Mutating a minibinder against a DUF7674 family protein

The target is a DUF7674 family protein from Ensifer adhaerens.

Target sequence: MADTDHGRTGTVQLPSGARLAPGAQHGQDEAMPKESTDAPSFGFDRSNMFEPLLRAAPSFGEPWAAFQEEYRDDDHPPLYLALAELACHLIKKLEAGDTRHFGAVFDVVERWHTNGDAYVREAATVGLLEDLQNVNLHRETSPDGFVRWLGPESLGWWIRVREFWTLGKPWLECLGQSKGRASAILLARVRRKWL

Starting minibinder: MKKKKVEENKKILEEFLKKNPSFKSASKEDLIELVKKYKPTSPEDEDLKKKILEELKKENPDKMSIFNNLKFLFARFGDYPLRKIILII

Predicted complex (target, then binder):
């Protein structure tokens, strides 16, 4: 994947070779995938990433429908806004003790990390996990309440997000310590100068 | 409408960026002005706006909390170079 733009607008997945997590996308530029026989050509991109999430968390259906209505005329709706709403939604459920769907929800998040394109993998970490760790969004809960539901790939990114919050280290230092990891896509974006 | 407020907030951020290349490099006064201009789009971000303003008024503010809340307010719109802003820490 080798394009300059995120999403599907003539860019390869932003940026190629870089993997925040394993799971480079293998899309073959084929038509709609045939679920049962072409599984290796399946993956997540911005157009489909919410489909399994809505099945896992039916209670997010109303917020999602409101988001879609608000942006119905937009060719490129801001999915990070929807992810922020999802974070708030999950924190409210954690506060209410209503975690019965969390297993399914975080299984979807694990699949975003393992099978998502560059956008989806980044959005899962920076758009969702980072917001779940924002203590200012919690009233009576803490981010630790989500940890037991995380799959192994998501847990790895959760820990790196926690280092960002607690140690003040930029994402560059965390990513740059990975030798030979193909995170060039995210490294290029993170190496945009903050100095 | 939430969408119109999002577009207004994008313009507010763009104007801020003409003067300040990042949140980290901005003065406290410029951050206060930025946050005051923000148009809330939900009860949650209205609450965060108030929390950021309160934190900015402290003598020793928690900079990580401020920057993460600014990310929540401004970085979720997708079209901004908002990762630059978030990653300035």
């Amino acid at each position: 994947m080798a394009d300059t733009d995120h999403g599907r607008t003539g860019t390869v997945q932003l940026p190629s070779g870089a993997r925040l997590a394993p799971g480079a996308q293998h899309g073959q530029d084929e038509a709609m995938p045939k679920e049962s026989t072409d599984a290796p050509s399946f993956g997540f991109d911005r157009s489909n990433m919410f489909e399994p999430l809505l099945r896992a968390a039916p209670s997010f259906g109303e917020p999602w429908a409101a988001f879609q209505e608000e942006y119905r005329d937009d060719d490129h709706p801001p999915l990070y806004l929807a992810l922020a709403e999802l974070a708030c939604h999950l924190i409210k459920k954690l506060e209410a003790g209503d975690t019965r769907h969390f297993g399914a929800v975080f299984d979807v998040v694990e699949r975003w990390h393992t099978n998502g394109d560059a956008y989806v993998r980044e959005a899962a970490t920076v758009g969702l996990l980072e917001d779940l760790q924002n203590v200012n969004l919690h009233r009576e809960t803490s981010p630790d309440g989500f940890v037991r539901w995380l799959g192994p790939e998501s847990l790895g990114w959760w820990i790196r997000v926690r280092e960002f919050w607690t140690l003040g280290k930029p994402w560059l230092e965390c990513l740059g310590q990975s030798k030979g990891r193909a995170s060039a896509i995210l490294l290029a974006r993170v190496r945009r100068k903050w100095l | 409408m939430k969408k119109k407020k999002v577009e207004e907030n994008k313009k507010i951020l763009e104007e801020f960026l003409k003067k300040n290349p990042s949140f980290k490099s901005a003065s406290k006064e410029d951050l206060i002005e930025l946050v005051k201009k923000y148009k809330p789009t939900s009860p949650e971000d209205e609450d965060l706006k108030k929390k950021i303003l309160e934190e900015l008024k402290k003598e020793n503010p928690d900079k990580m909390s401020i920057f993460n809340n600014l990310k929540f307010l401004f970085a979720r719109f997708g079209d901004y170079p908002l990762r630059k802003i978030i990653l300035i820490i």

All structures and binding changes described here are computed predictions, not measurements.

1. The first design carries L48Y and S65Y, and predicted binding is much weaker than at the start. In the starting binder, Leu48 rests against target Asn136 and Leu137, while Ser65 hydrogen-bonds to Asn136. The variant has no reliable pose. Two bulky rings may crowd this patch, but their effects cannot be separated. The starting binder remains the current lead.

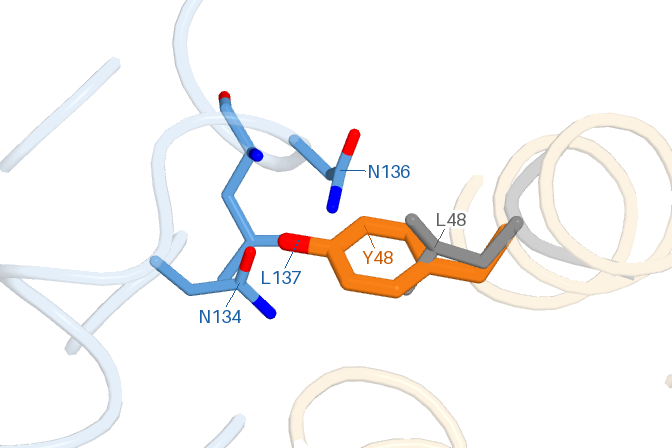
L48Y laid onto the starting pose near target Asn134, Asn136 and Leu137, with the old side chain gray, the new one orange and target residues blue. Dashes in these pictures mark polar contacts in a single prediction; a bond that most other predictions lack is treated as absent in the text.

2. With S65N and R83H, computed binding goes up sharply. Binder Asn65 keeps the hydrogen bond to target Asn136, and loop residue 83 trades glancing contact with target Tyr80 and Val126 for equally faint contact with Glu122. The pose shifts: binder Lys71 gains a salt bridge to target Asp131, binder Phe77 and Asp79 reach target Leu81 and Pro78, respectively, and binder Phe72 leaves target Cys88. The benefit may come from this reseating, and neither mutation can be credited alone. Both are carried forward.

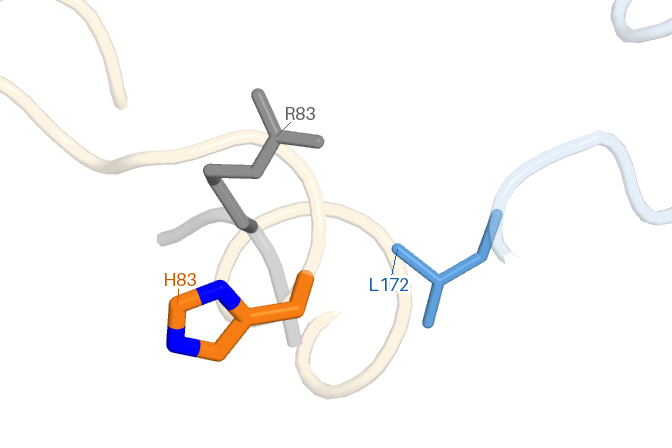
R83H near target Leu172, with the old binder laid onto the new pose.

3. K51H makes the modelled interaction much weaker. Binder Lys51, on helix 3, hydrogen-bonds to the backbone of target Asn136, and with histidine there is no dependable pose. A shorter, stiffer side chain probably cannot reach where the flexible lysine places its amino group. Lys51 stays.

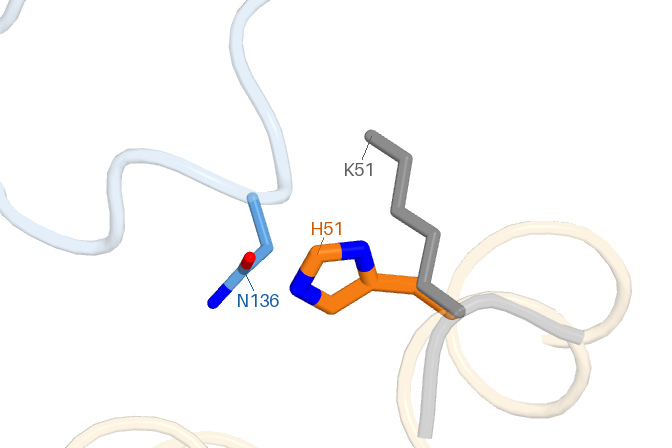
K51H laid onto the earlier pose beside target Asn136.

4. N68Q is predicted to strengthen binding. On binder helix 4, Asn68 lies against target Trp165, and Gln68 touches both Trp165 and Asn134. The extra methylene seems to let the same amide group span the two. The pose shifts, costing binder Asn65 its hydrogen bond to target Asn136 and binder Asp79 its contacts with target Pro78 and Leu79, so those appear dispensable. This design becomes the current lead.

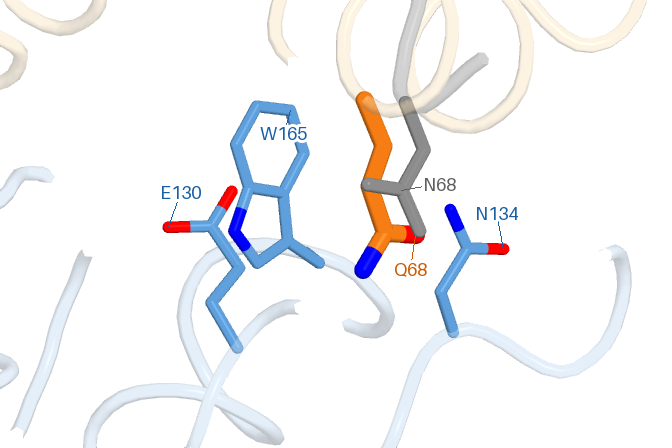
N68Q among target Glu130, Asn134 and Trp165.

5. After L82Y, predicted binding is essentially unchanged. Leu82, in a binder loop, packs against target Tyr80 and Val126, whereas tyrosine only grazes Glu122 and Leu187. Meanwhile, binder Ile86 picks up target Val190, which may offset the loss. The current lead keeps its leucine.

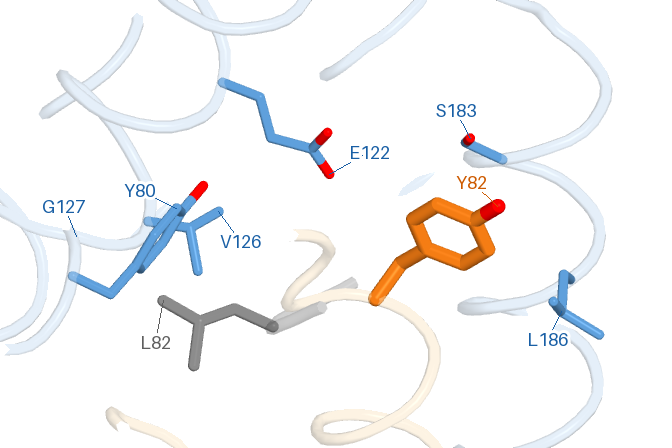
L82Y with target Tyr80, Glu122, Val126, Gly127, Ser183 and Leu186.

6. Computed binding goes down steeply with N69L. Binder Asn69 hydrogen-bonds to target Asn134 and Asn136. Leucine is similar in size and still touches Asn136, but its side chain cannot form hydrogen bonds. The pose shifts, and although binder Asn65 and Gln68 find new hydrogen bonds, binder Glu44 loses target Cys88 and Lys92, and binder Leu48 loses target Asn136. The amide at position 69 likely helps hold the binder in register, and it is retained.

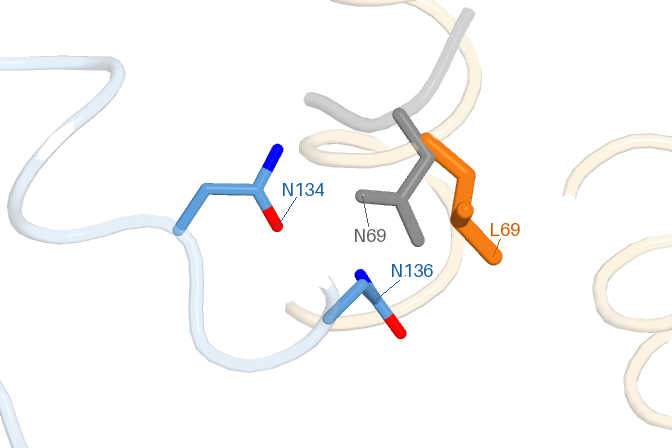
N69L next to target Asn134 and Asn136.

7. Combining F72I and D79E greatly reduces predicted binding. Binder Phe72 sits against target Ala84, Asp131 and Leu137, while binder Asp79 only brushes target His76 in the current lead. No trustworthy pose emerges for the variant. The likelier cause is position 72, where a smaller, branched isoleucine may not fill the space of a flat ring, though the pairing leaves this unproven. Neither mutation is kept.

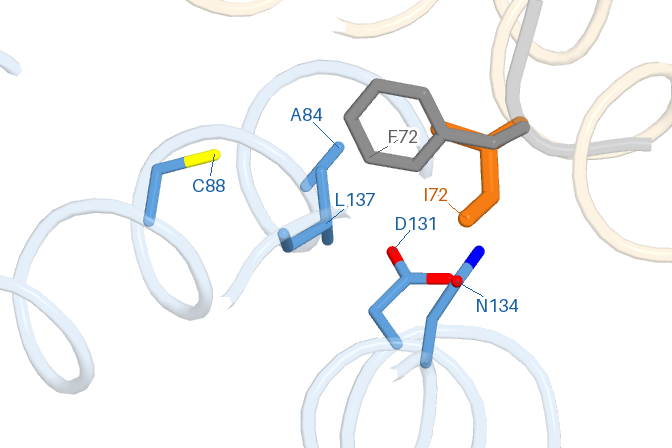
F72I with target Ala84, Cys88, Asp131, Asn134 and Leu137.

8. With D45S and R76Q, predicted binding is improved. Binder position 45 has no lasting target contact with either side chain. Binder Arg76 lies against target Tyr80, Leu81 and Ala84 and shares a backbone hydrogen bond with Leu81, whereas Gln76 keeps only the packing on Leu81. As the pose shifts, binder Phe72 regains target Cys88, and the backbone of binder Lys2 hydrogen-bonds to target Glu70. A shorter, neutral residue may settle more easily on this largely nonpolar patch, but D45S could also contribute. Both mutations enter the current lead.

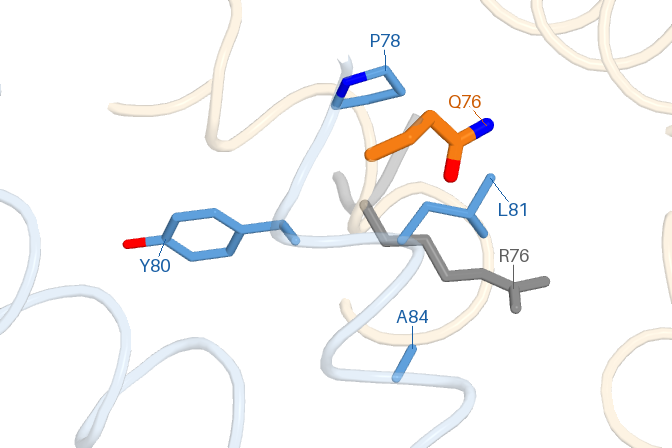
R76Q near target Pro78, Tyr80, Leu81 and Ala84.

9. L48I and I88V leave computed binding about where it was. Binder Ile48 covers target Asn136 and Leu137 just as leucine does, which suggests that either aliphatic shape fits. On binder helix 5, shortening Ile88 to valine removes only a faint contact with target Val190. The current lead stands.

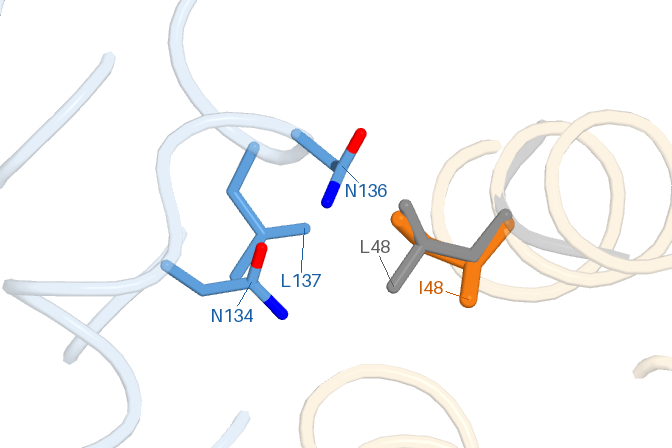
L48I beside target Asn134, Asn136 and Leu137.

10. K63M makes no real difference to predicted binding. Although binder position 63 belongs to helix 4, which supplies much of the interface, neither lysine nor methionine makes a persistent target contact. Its charge seems to matter little, and the mutation is not adopted.

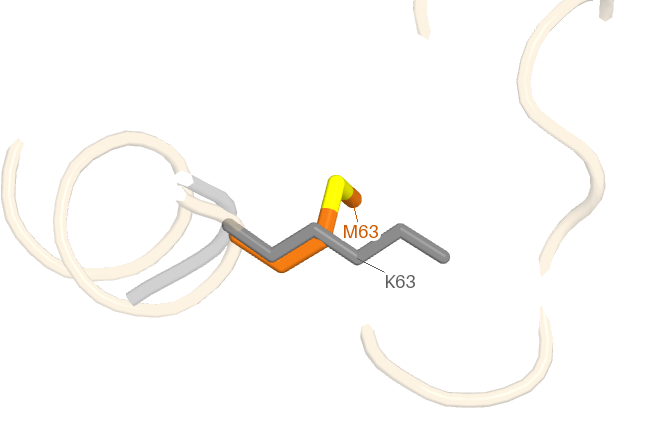
K63M, with no target residue close enough to be drawn.

11. The modelled interaction gets far weaker with E44M and L48F. Binder Glu44 forms a salt bridge with target Lys92 and packs against Cys88 and Leu137, and methionine keeps none of this. Binder Phe48 still touches target Asn136 and Leu137, but the pose shifts, and binder Lys2 and Lys3 lose backbone hydrogen bonds to target Glu70. The salt bridge from binder Lys2 to target Glu85 also breaks. The missing charge, the larger ring or both could be responsible, and both mutations are dropped.

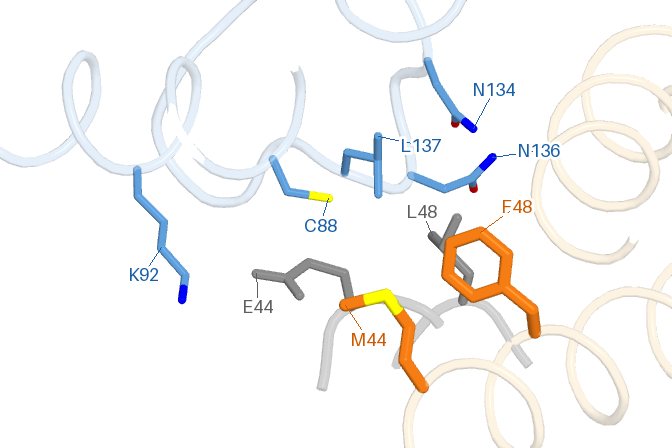
L48F and E44M with target Cys88, Lys92, Asn134, Asn136 and Leu137.

12. For E14K with A75G, predicted binding is about the same. Binder Glu14 has no stable target contact, while Lys14 lies against target Trp194. Binder position 75 skims target Tyr80 as either alanine or glycine. In the shifted pose, binder Leu17 and Leu82 also reach target Leu195 and Trp194, respectively. These contacts at the very end of the target chain bring no evident net gain, so the current lead is retained.

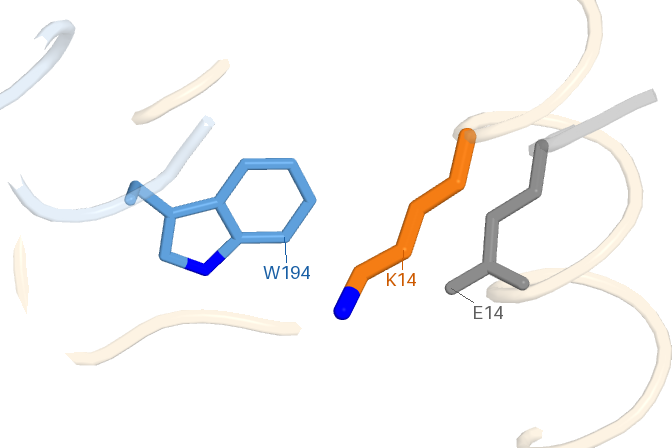
E14K next to target Trp194.

13. K3E together with E44G is predicted to weaken binding severely. Binder Lys3 packs against target Glu70 and Tyr71 and forms a salt bridge with Asp74, so glutamate would put a negative charge on an acidic patch. Glycine at binder position 44 removes the side chain that pairs with target Lys92, and may also loosen helix 3. The variant has no reliable pose, and either change could account for that. Both are discarded.

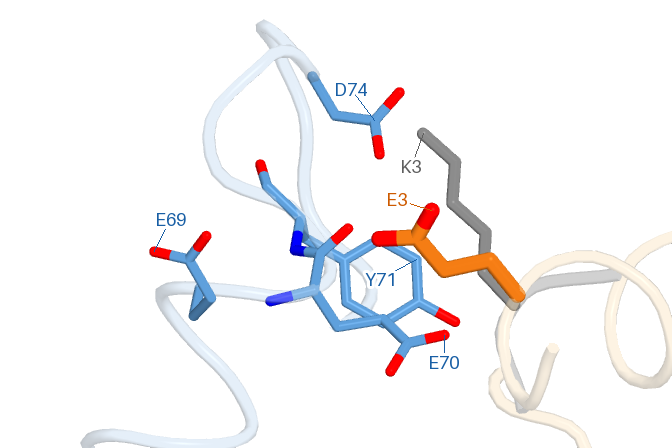
K3E laid onto the earlier pose near target Glu69, Glu70, Tyr71 and Asp74.

14. With K3M alone, computed binding goes down. Binder Met3 still touches target Glu70, but loses the salt bridge to Asp74 and the packing on Tyr71. The pose shifts, and the backbone hydrogen bonds from binder residues 2 and 3 to target Glu70 disappear. Methionine approximates lysine's length without its charge, so the positive charge probably matters here. The current lead keeps Lys3.

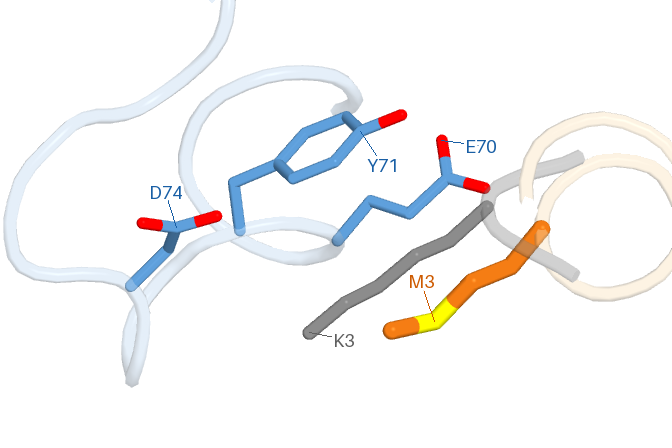
K3M with target Glu70, Tyr71 and Asp74.

15. G78M and D79W leave the modelled interaction roughly unchanged. In the current lead, binder Asp79 forms a salt bridge with target Arg46 and hydrogen-bonds to Tyr119 and the backbone of Leu79 and Tyr80. Binder Trp79 instead rests on target Glu122 in a shifted pose, while binder Met78 loses glycine's slight contact with target Tyr80. The contacts do not explain why giving up that polar network costs so little. Neither mutation is carried forward.

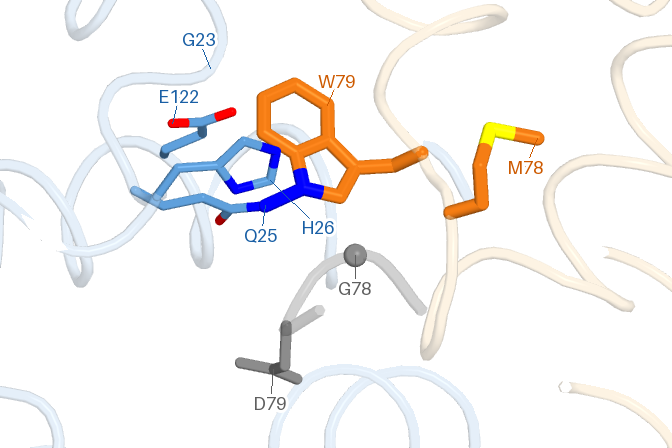
D79W and G78M near target Gly23, Gln25, His26 and Glu122, with the old binder laid onto the new pose.

16. Predicted binding holds about level with D79N and I85K. The pose shifts, and binder Asn79 keeps none of the aspartate's contacts, including the salt bridge to target Arg46. Binder position 85 makes no consistent contact before or after. Together with the tryptophan variant, this suggests that Asp79 contributes less than its contacts imply. The current lead stays.

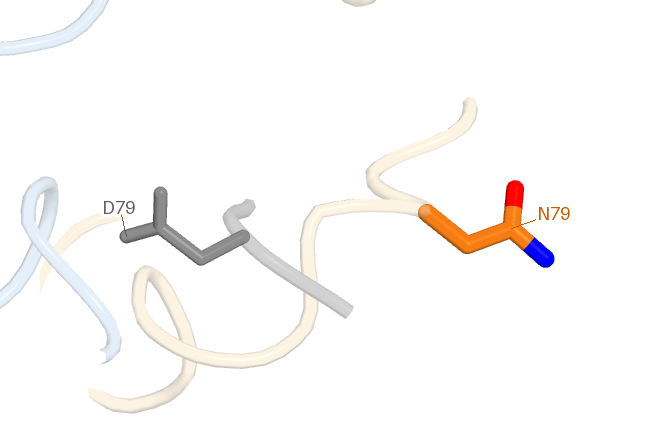
D79N with the old binder laid onto the new pose and no target residue close enough to be drawn.

The best overall is design 8, which carries D45S, S65N, N68Q, R76Q and R83H. Its predicted binding is much stronger than that of the starting binder, and its interface is modelled with confidence.

Final sequence: MKKKKVEENKKILEEFLKKNPSFKSASKEDLIELVKKYKPTSPESEDLKKKILEELKKENPDKMNIFQNLKFLFAQFGDYPLHKIILII

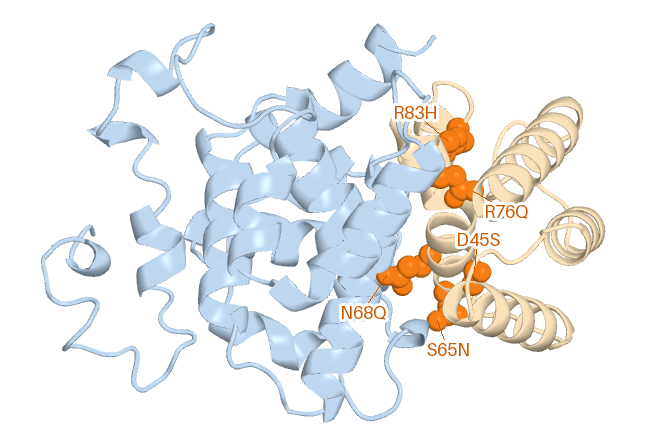
The whole final complex, with the target pale blue, the binder pale orange and the side chains that differ from the start as orange spheres.

The predictions favor a binder that meets target Asn134 and Asn136 with polar side chains. Single mutations support Asn69 for hydrogen bonds to both, Lys51 for reaching the Asn136 backbone, and Gln68 for spanning Asn134 and Trp165. They also support a positive binder Lys3 against target Glu70, Tyr71 and Asp74. Binder Lys2 pairs with target Glu85, and binder Lys71 with target Glu130 and Asp131, though neither lysine was varied.

Evidence from paired mutations is less certain. It favors an acidic binder residue at 44 facing target Lys92, leucine or isoleucine at 48 against target Leu137, and phenylalanine at 72 over target Ala84, Cys88 and Leu137. Binder Asn65, Gln76, His83 and Ser45 are worth keeping in the pairs that introduced them.

The predictions argue against histidine at binder position 51, leucine at 69, loss of the positive charge at 3 and, more tentatively, aromatic rings at 48. Added contacts with the target's C-terminal end bring no clear computed benefit, and binder positions 63, 79 and 82 can accept substitutions with little change in predicted binding.